The target is a bacterial DUF1272 domain-containing protein.

Target sequence, possibly one domain of the protein: MARHKPQLTSILTCPDCGHRAAESMPIDACQFFYECKACRTLLKPKPGDCCVFCSYGDVPCPPIQEARAGGQADPCCGGGGHG

Starting nanobody (VHH), numbered sequentially rather than by an antibody scheme: QVQLQESGGGLVQAGGSLRLSCAASGGTLSIIVMAWFRQAPGKAREFAAGIAVRSGRSDYEDSVKGRFTISRDNAKNTMYLQMNSLKPEDTAVYYCAAEAYGPDQGTGIDYPSLYWGKGTQVTVSS

The two are predicted to dock like this:
Amino acid sequence: MARHKPQLTSILTCPDCGHRAAESMPIDACQFFYECKACRTLLKPKPGDCCVFCSYGDVPCPPIQEARAGGQADPCCGGGGHG
Amino acid sequence: QVQLQESGGGLVQAGGSLRLSCAASGGTLSIIVMAWFRQAPGKAREFAAGIAVRSGRSDYEDSVKGRFTISRDNAKNTMYLQMNSLKPEDTAVYYCAAEAYGPDQGTGIDYPSLYWGKGTQVTVSS
């Protein structure tokens, strides 16, 4: 089974103002909130997505990258403090 | 590390109101977002309301817009959720969450983490 290391950087595009920012992603967790660096709007994932990078980034968060590489459905990221 | 303590949950009749509180301590200057999530029996946890600490911008899940209001008292590091016109479908465990940067460990990693409270039960009877 061939695997690639997950990408750890994603370019986020703000849906309100179009601002693009390169952001580092947690390797083993999902980031739910992001405040746009330009217009300060509070971003959260679109319905069905678990993280802002899945919704607005050019690559999804690393846990989702790993799930897709394993052929799994896109589960919500992490069972951290909530499960 | 950020620690969160919820209060204000309880039993209320449909149409009633409750105010939830979430007090934050430990590393509170690094908090960038505070939010409420809720989990109804047998369902996935879902976002309900959130507020950006610096800008004061807020956002709401569609099903609570117009009924719930999130606010924050900066001096007390406490977030509130005013819940009006409560419906039985609002019955859930409500979790306070905070997105905050951790201590700099010299690794160059610069991303926030999400911290959770233990939750408070809200039950809305018909």
């Amino acid at each position: 089974m061939a695997r690639h290391k997950p990408q750890l950087t994603s370019i986020l595009t703000c849906p309100d103002c179009g601002h693009r920012a390169a952001e580092s992603m947690p390797i083993d967790a999902c980031q739910f909130f992001y405040e746009c660096k330009a217009c300060r709007t509070l971003l959260k994932p679109k319905p069905g997505d678990c993280c802002v990078f899945c919704s607005y980034g050019d690559v999804p968060c690393p846990p989702i990258q790993e799930a897709r590489a394993g052929g799994q459905a896109d589960p919500c990221c992490g069972g951290g403090g909530h499960g | 590390q950020v620690q969160l303590q919820e209060s204000g949950g309880g039993l209320v009749q449909a149409g009633g109101s409750l105010r939830l509180s979430c007090a934050a301590s430990g590393g509170t200057l690094s908090i960038i977002v505070m939010a409420w999530f809720r989990q109804a029996p047998g369902k996935a946890r879902e976002f309900a309301a959130g507020i950006a600490v610096r800008s004061g911008r807020s956002d709401y899940e569609d099903s609570v817009k117009g009924r719930f209001t999130i606010s924050r008292d900066n001096a007390k590091n406490t977030m509130y959720l005013q819940m009006n016109s409560l419906k039985p479908e609002d019955t859930a465990v409500y979790y306070c969450a905070a997105e905050a940067y951790g201590p700099d460990q010299g690794t160059g990693i610069d991303y926030p983490s999400l911290y959770w409270g233990k939750g408070t039960q809200v039950t809305v009877s018909s």

All structures and binding outcomes here are predictions, with no measurements behind them.

## Candidate 1: I51->W

The change I51->W in CDR2 ranks about level with the starting nanobody, which remains the working design. Binder I51 only grazes target L42, and the tryptophan finds no lasting contact. The extra hydrophobic surface apparently has nothing on the target to cover.

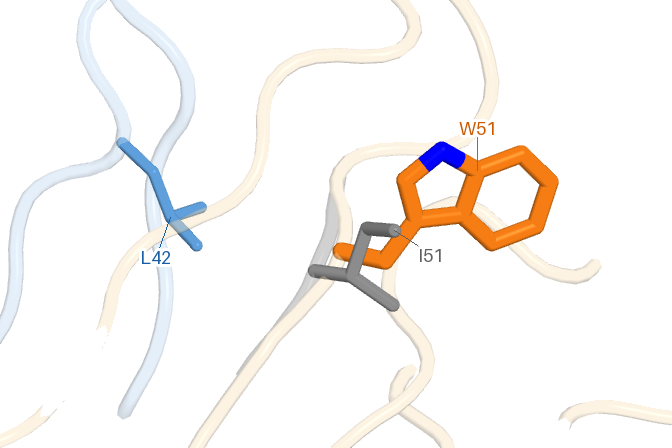
I51->W near target L42, with the old side chain in gray, the new one in orange and the target in blue. Here and below, any dashes link polar atoms that lie close in one sampled model; the description keeps to bonds found in a majority of the models.

## Candidate 2: P112->Y

With P112->Y in CDR3, predicted affinity is higher, and this becomes the working design. The tyrosine rests against target Q31, as the proline did. The gains appear nearby: binder E99 now touches and hydrogen-bonds to Q31, and binder Q105 bonds to the backbone of target M25. Replacing a rigid proline with a broad aromatic residue may let the loop fit more closely.

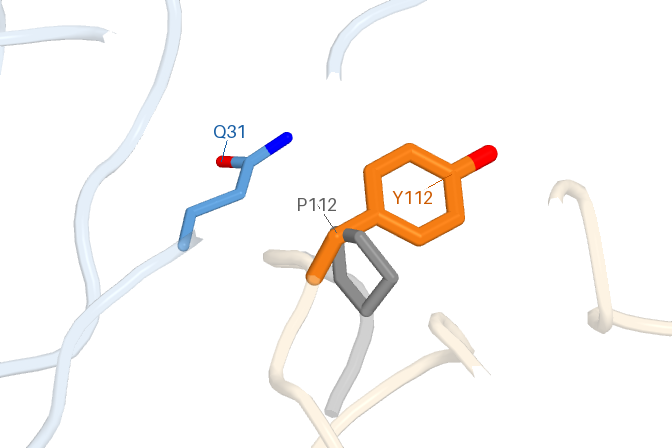
P112->Y beside target Q31.

## Candidate 3: E99->Q

E99->Q in CDR3 is predicted to be harmless but no help, so E99 stays. Glutamine keeps the hydrogen bonds to the backbone of target F32 and F33 and still lies against F33. It loses target Q31, while binder Q105 loses target M25, P26 and I27. Those contacts seem dispensable, and so does the negative charge, provided the side chain can still bond to the backbone.

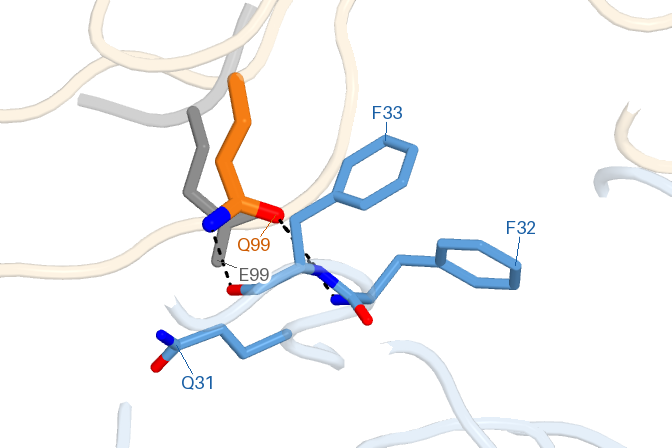
E99->Q with target Q31, F32 and F33.

## Candidate 4: R54->K

The ranking hardly moves with R54->K in CDR2, and the change is not kept. Arginine only brushes target E35, and lysine makes no consistent contact. One positive residue replaces another at a position that seems to contribute little.

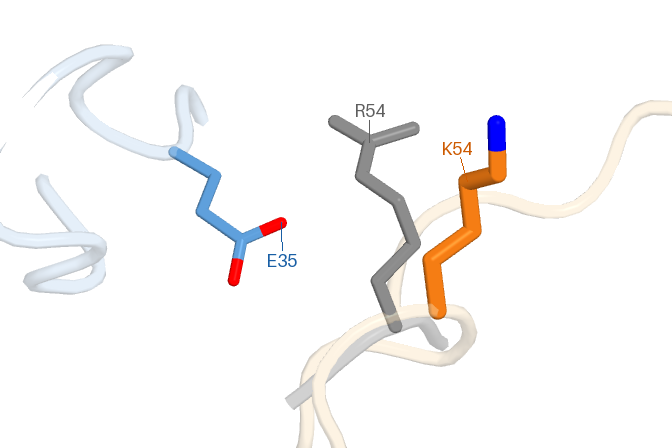
R54->K near target E35.

## Candidate 5: S55->N + Y111->N

The pair S55->N + Y111->N is inferior by the score and is dropped. In the working design, S55 in CDR2 hydrogen-bonds to target E35, and Y111 in CDR3 lies along target S24, M25 and P26. The altered nanobody cannot be placed reliably on the target, so its contacts offer no explanation, and neither change can be blamed individually.

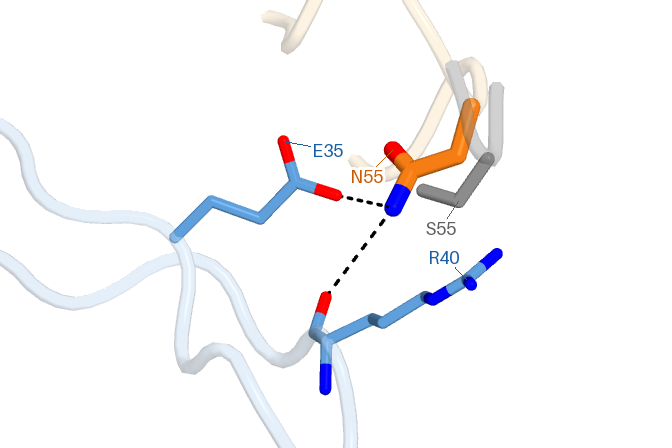
S55->N with target E35 and R40.

## Candidate 6: Y111->D

Y111->D leaves predicted affinity about the same and is not carried forward. Aspartate gives up the tyrosine's contacts with target S24, M25 and P26, and the nanobody shifts. Binder E99 loses target Q31, and binder Q105 loses its bond to target M25. In exchange, binder Y112 reaches target P26 and A29, and binder D59 meets target L42, which may offset the losses.

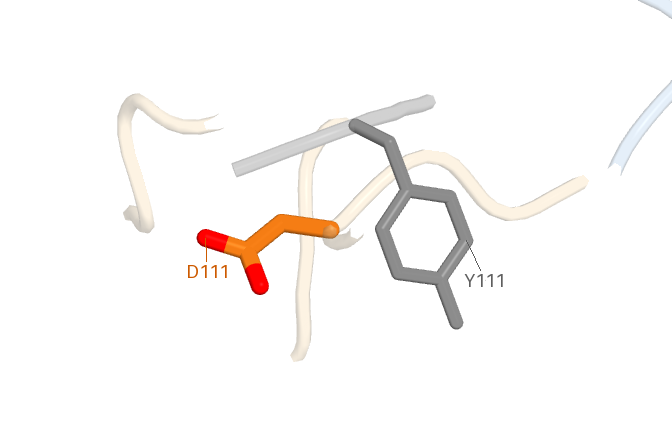
Y111->D, with the old binder overlaid on the new pose and no target residue near enough to draw.

## Candidate 7: Y111->L

Y111->L ranks alongside the working design, which keeps its tyrosine. Leucine has no stable hold on the target, and the nanobody shifts with the same gains and losses as for aspartate. Since a charged and a hydrophobic replacement behave alike, the ring at 111 appears optional. This casts some suspicion on S55->N in candidate 5, though that change is not tested alone.

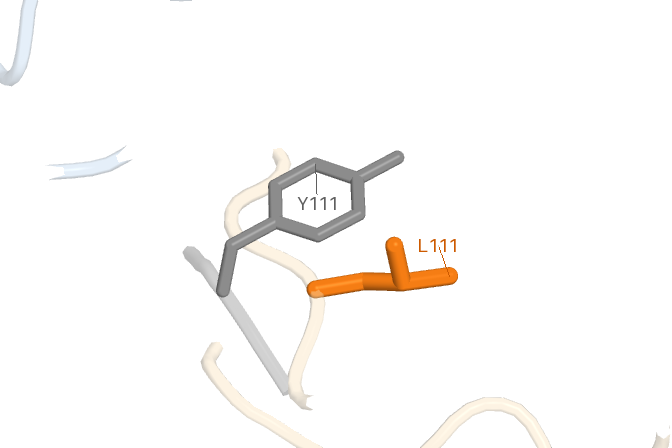
Y111->L, with the old binder superposed on the new pose and no target residue in range.

## Candidate 8: S55->Y + L114->F

S55->Y + L114->F is superior by the score, and both changes enter the working design. Binder Y55 trades the serine's hydrogen bond to target E35 for packing against E35 and R40. In CDR3, F114 touches both target F32 and F33, where leucine reached only F33.

The pose also moves. Binder Y101 bonds to the backbone of target S24 and joins Y112 against target P26, while the links from binder E99 to target Q31 and binder Q105 to target M25 disappear. Broader aromatic packing is a plausible cause, but this comparison cannot divide the credit.

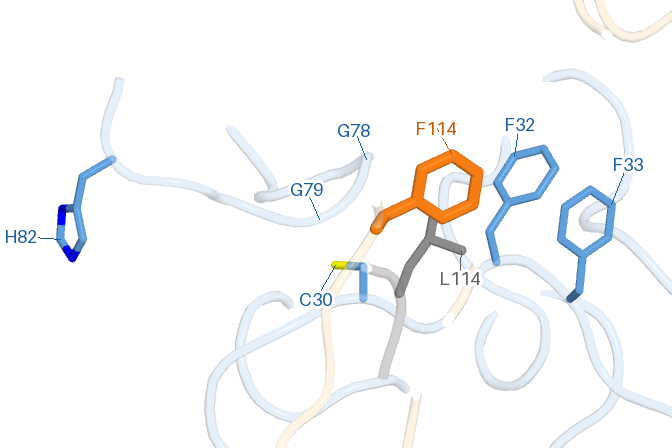
L114->F among target C30, F32, F33 and H82.

## Candidate 9: I51->V + Y112->G

Predicted affinity is far lower with I51->V + Y112->G, and neither is kept. Position 51 skims target L42 with either side chain. Binder Y112, however, has been covering target P26, A29, C30 and Q31 and bonding to the backbone of F32. Glycine holds none of these, and in the shifted pose binder Y101 loses target S24 and P26. Removing the tyrosine is the likelier cause, although the paired change prevents certainty.

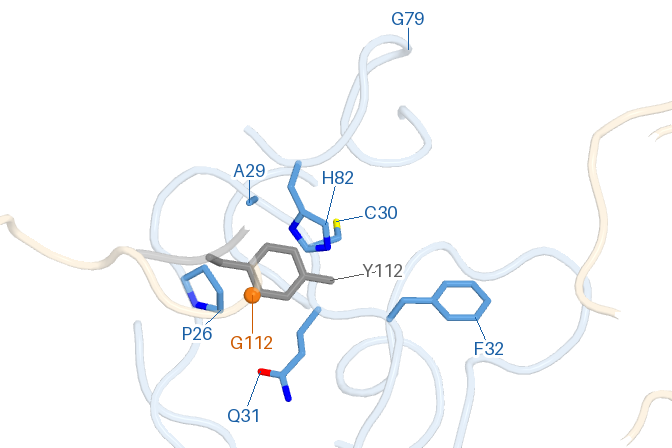
Y112->G with target P26, A29, C30, Q31 and F32.

## Candidate 10: Y55->K

Y55->K ranks far lower, so the tyrosine stays. Lysine forms a salt bridge with target E35, but it also brings its positive charge close to target R40, against which the tyrosine packed. Binder A52 loses its contact with E35 as well. Repulsion and lost packing probably outweigh the new ion pair: a charged side chain has to suit all of its neighbors.

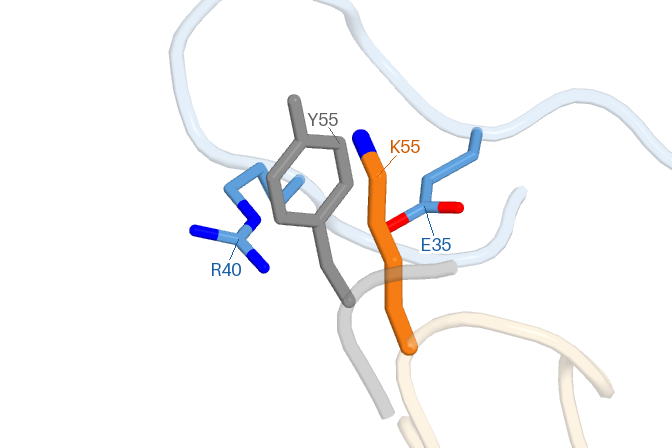
Y55->K with target E35 and R40.

## Candidate 11: F114->L

The reversion F114->L is predicted to be harmful, and F114 is retained. Leucine keeps target F33 but no longer reaches F32. As the pose shifts, binder Y111 gains target P26, while binder Y101 loses target S24 and P26 and binder A52 loses target E35. This isolates one half of candidate 8: with Y55 present, phenylalanine contributes in its own right, perhaps by seating the nanobody against the target's two rings.

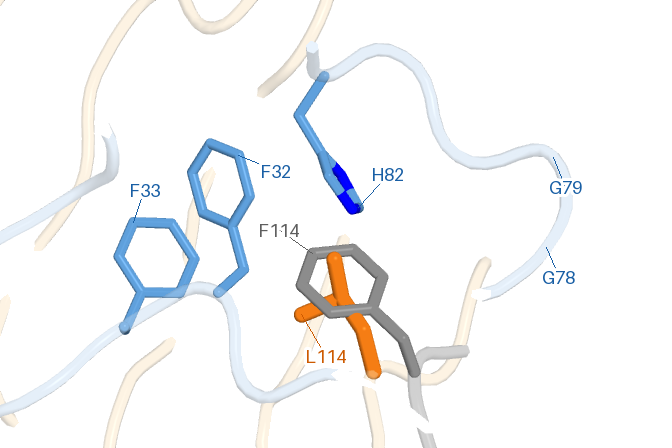
F114->L beside target F32, F33 and H82.

## Candidate 12: Y112->N + F114->L

Y112->N + F114->L is far inferior by the score and is discarded. Asparagine merely grazes target A29, losing the tyrosine's broad packing and its bond to the backbone of target F32. The nanobody moves, and its Y101 again leaves target S24 and P26, although L114 now touches both F32 and F33. The drop is larger than for F114->L alone, suggesting that a small polar residue cannot stand in for Y112.

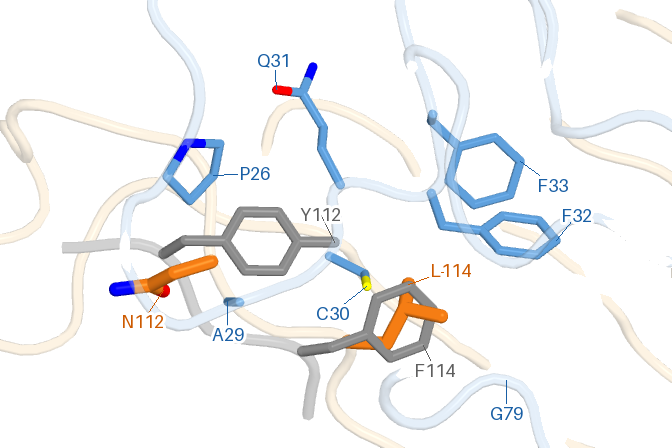
Y112->N + F114->L with target P26, A29, Q31, F32 and F33.

## Candidate 13: A52->T

A52->T in CDR2 ranks higher and joins the working design. Alanine simply touches target E35. Threonine keeps that contact, adds a hydrogen bond to E35 and reaches target L42. Its hydroxyl and methyl groups seem well matched to a spot where the target's strands present a carboxylate next to a hydrophobic side chain.

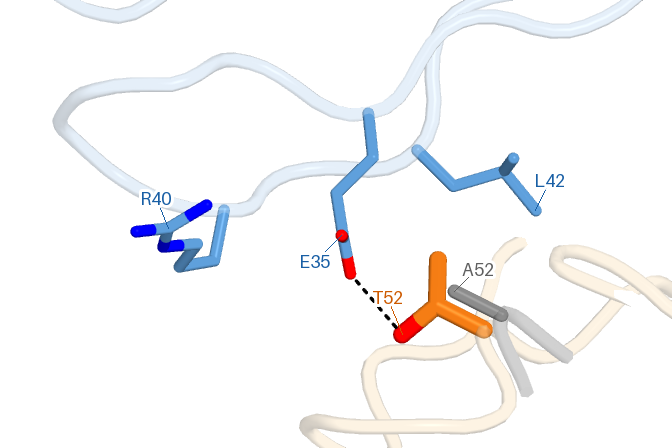
A52->T with target E35, R40 and L42.

## Candidate 14: E99->L + Y112->R

Together, E99->L + Y112->R are predicted to be very harmful, and the working design stands. Leucine still lies against target F33, but its side chain cannot hydrogen-bond to the backbone of F32 and F33. Arginine at 112 makes new bonds to target S24 and Q31, yet loses P26, A29 and the bond to F32. Both changes remove bonds to the same stretch of target backbone, so either or both may be responsible.

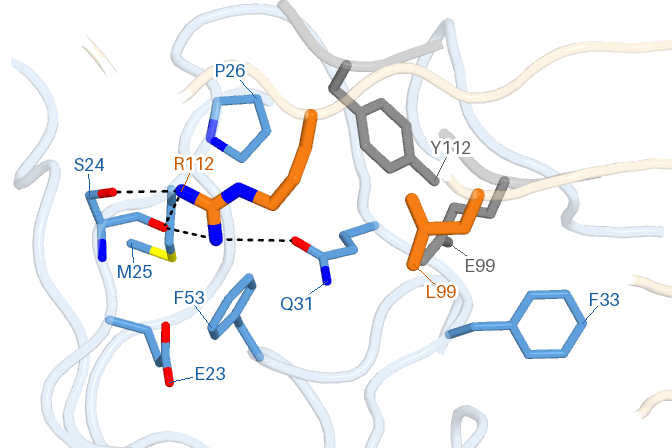
E99->L + Y112->R with target S24, P26, Q31 and F33.

## Candidate 15: I109->W

I109->W in CDR3 makes no real difference to the ranking and is set aside. Isoleucine is only in marginal contact with target M25, and tryptophan settles on no target residue. Binder Y101 loses its contact with target Q31 at no evident cost. As at position 51, added bulk at the edge brings no new packing.

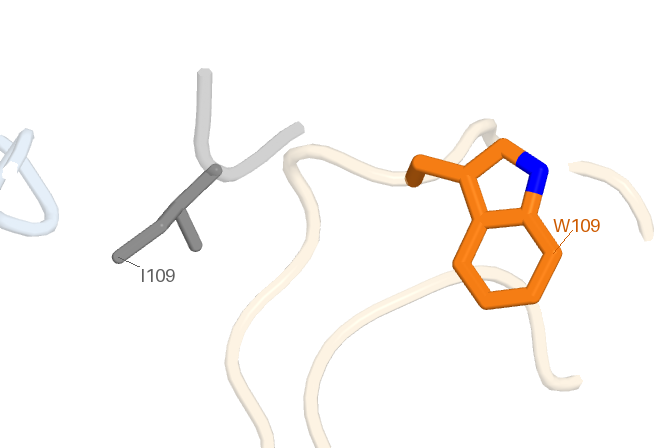
I109->W, with the old binder laid over the new pose and no target residue close enough to show.

## Candidate 16: G108->Y

Predicted affinity is essentially unchanged by G108->Y in CDR3, so glycine remains. Neither residue makes a sustained contact with the target. The loop appears to have room for a ring here, but no partner for it.

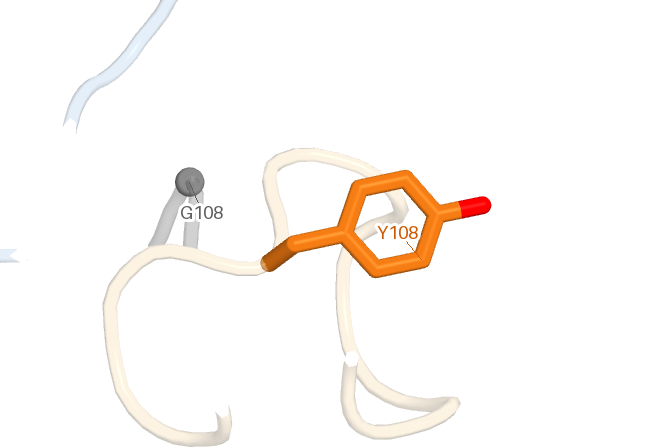
G108->Y, with the old binder aligned to the new pose and no target residue within drawing distance.

## Candidate 17: E99->R

With E99->R the design ranks far lower, and glutamate is kept. Arginine lies against target Q31 and F33 but loses the hydrogen bonds to the backbone of F32 and F33. Elsewhere, binder F47 gains target F32 and binder Y101 loses Q31. Glutamate and glutamine both offer an oxygen that can accept bonds from backbone NH groups, whereas the arginine and leucine side chains do not. A need for an acceptor fits all the variants at 99, though arginine's size and charge may add to the penalty.

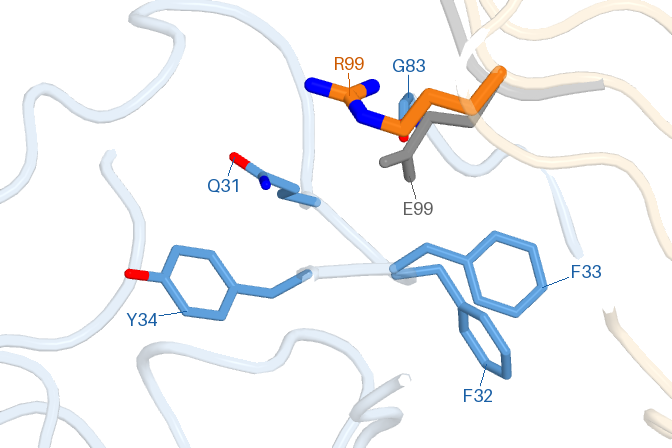
E99->R with target Q31, F32, F33 and Y34.

## Candidate 18: D59->E + I109->T

D59->E + I109->T is about equal by the score, and neither change is adopted. Binder D59 in CDR2 forms a salt bridge with target K44. The longer glutamate instead bonds to target T41 and touches L42, while approaching the negative charge of target D16. Threonine at 109 loses only a faint contact with target M25. The gains and losses may roughly cancel.

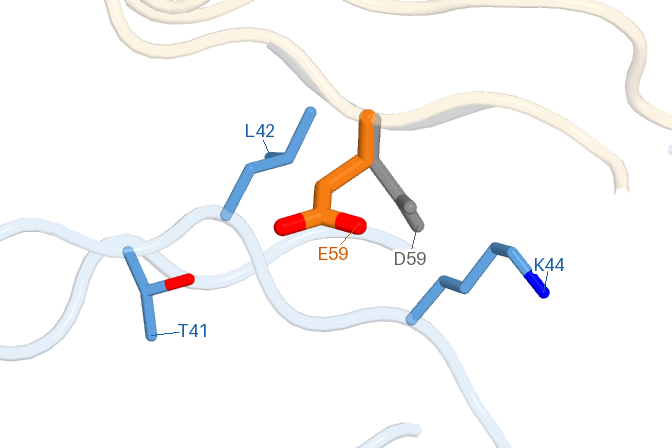
D59->E with target T41, L42 and K44.

## The final design and what the target wants

The best design is candidate 13, which carries A52->T + S55->Y + P112->Y + L114->F. It ranks far higher than the starting nanobody, and its interface is predicted with moderate confidence.

Final sequence: QVQLQESGGGLVQAGGSLRLSCAASGGTLSIIVMAWFRQAPGKAREFAAGITVRYGRSDYEDSVKGRFTISRDNAKNTMYLQMNSLKPEDTAVYYCAAEAYGPDQGTGIDYYSFYWGKGTQVTVSS

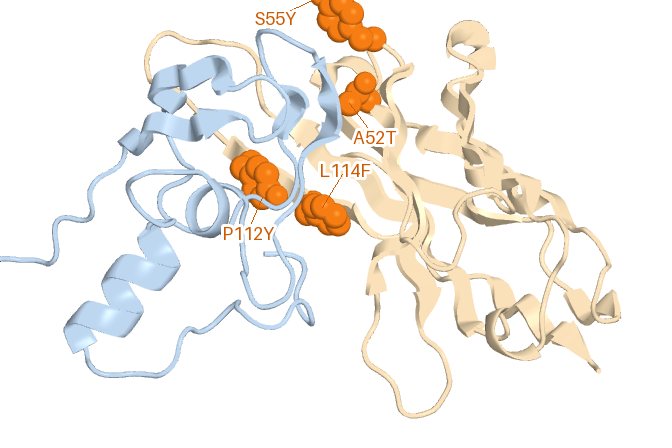
The whole final complex, with the target in pale blue, the binder in pale orange and the side chains that differ from the start as orange spheres.

The modelled interface centers on target F32 and F33. Binder V33, A35, F37, F47 and F114 gather around F33, and F37 also touches F32. Of these positions only 114 is varied, and there the predictions favor phenylalanine over leucine. They also favor a hydrogen-bond acceptor at 99, glutamate or glutamine, for the backbone of that aromatic pair, and tyrosine at 112 to cover target P26, A29 and Q31 while bonding to the F32 backbone.

On the CDR2 side, target E35, R40 and L42 combine opposite charges with hydrophobic surface, and the predictions favor neutral partners. Threonine suits binder position 52, and tyrosine fits at 55, although its advantage over serine is not isolated. Binder D59 pairs with target K44, but that bridge appears exchangeable for other contacts.

The predictions argue against lysine at 55, next to target R40, and against side chains at 99 that cannot accept a hydrogen bond. Every candidate that replaces Y112 also ranks far lower, though each carries a second change. The single changes tried at binder positions 51, 54, 108, 109 and 111 leave predicted affinity about where it is, so large side chains appear worth adding only where the target offers them a surface to meet.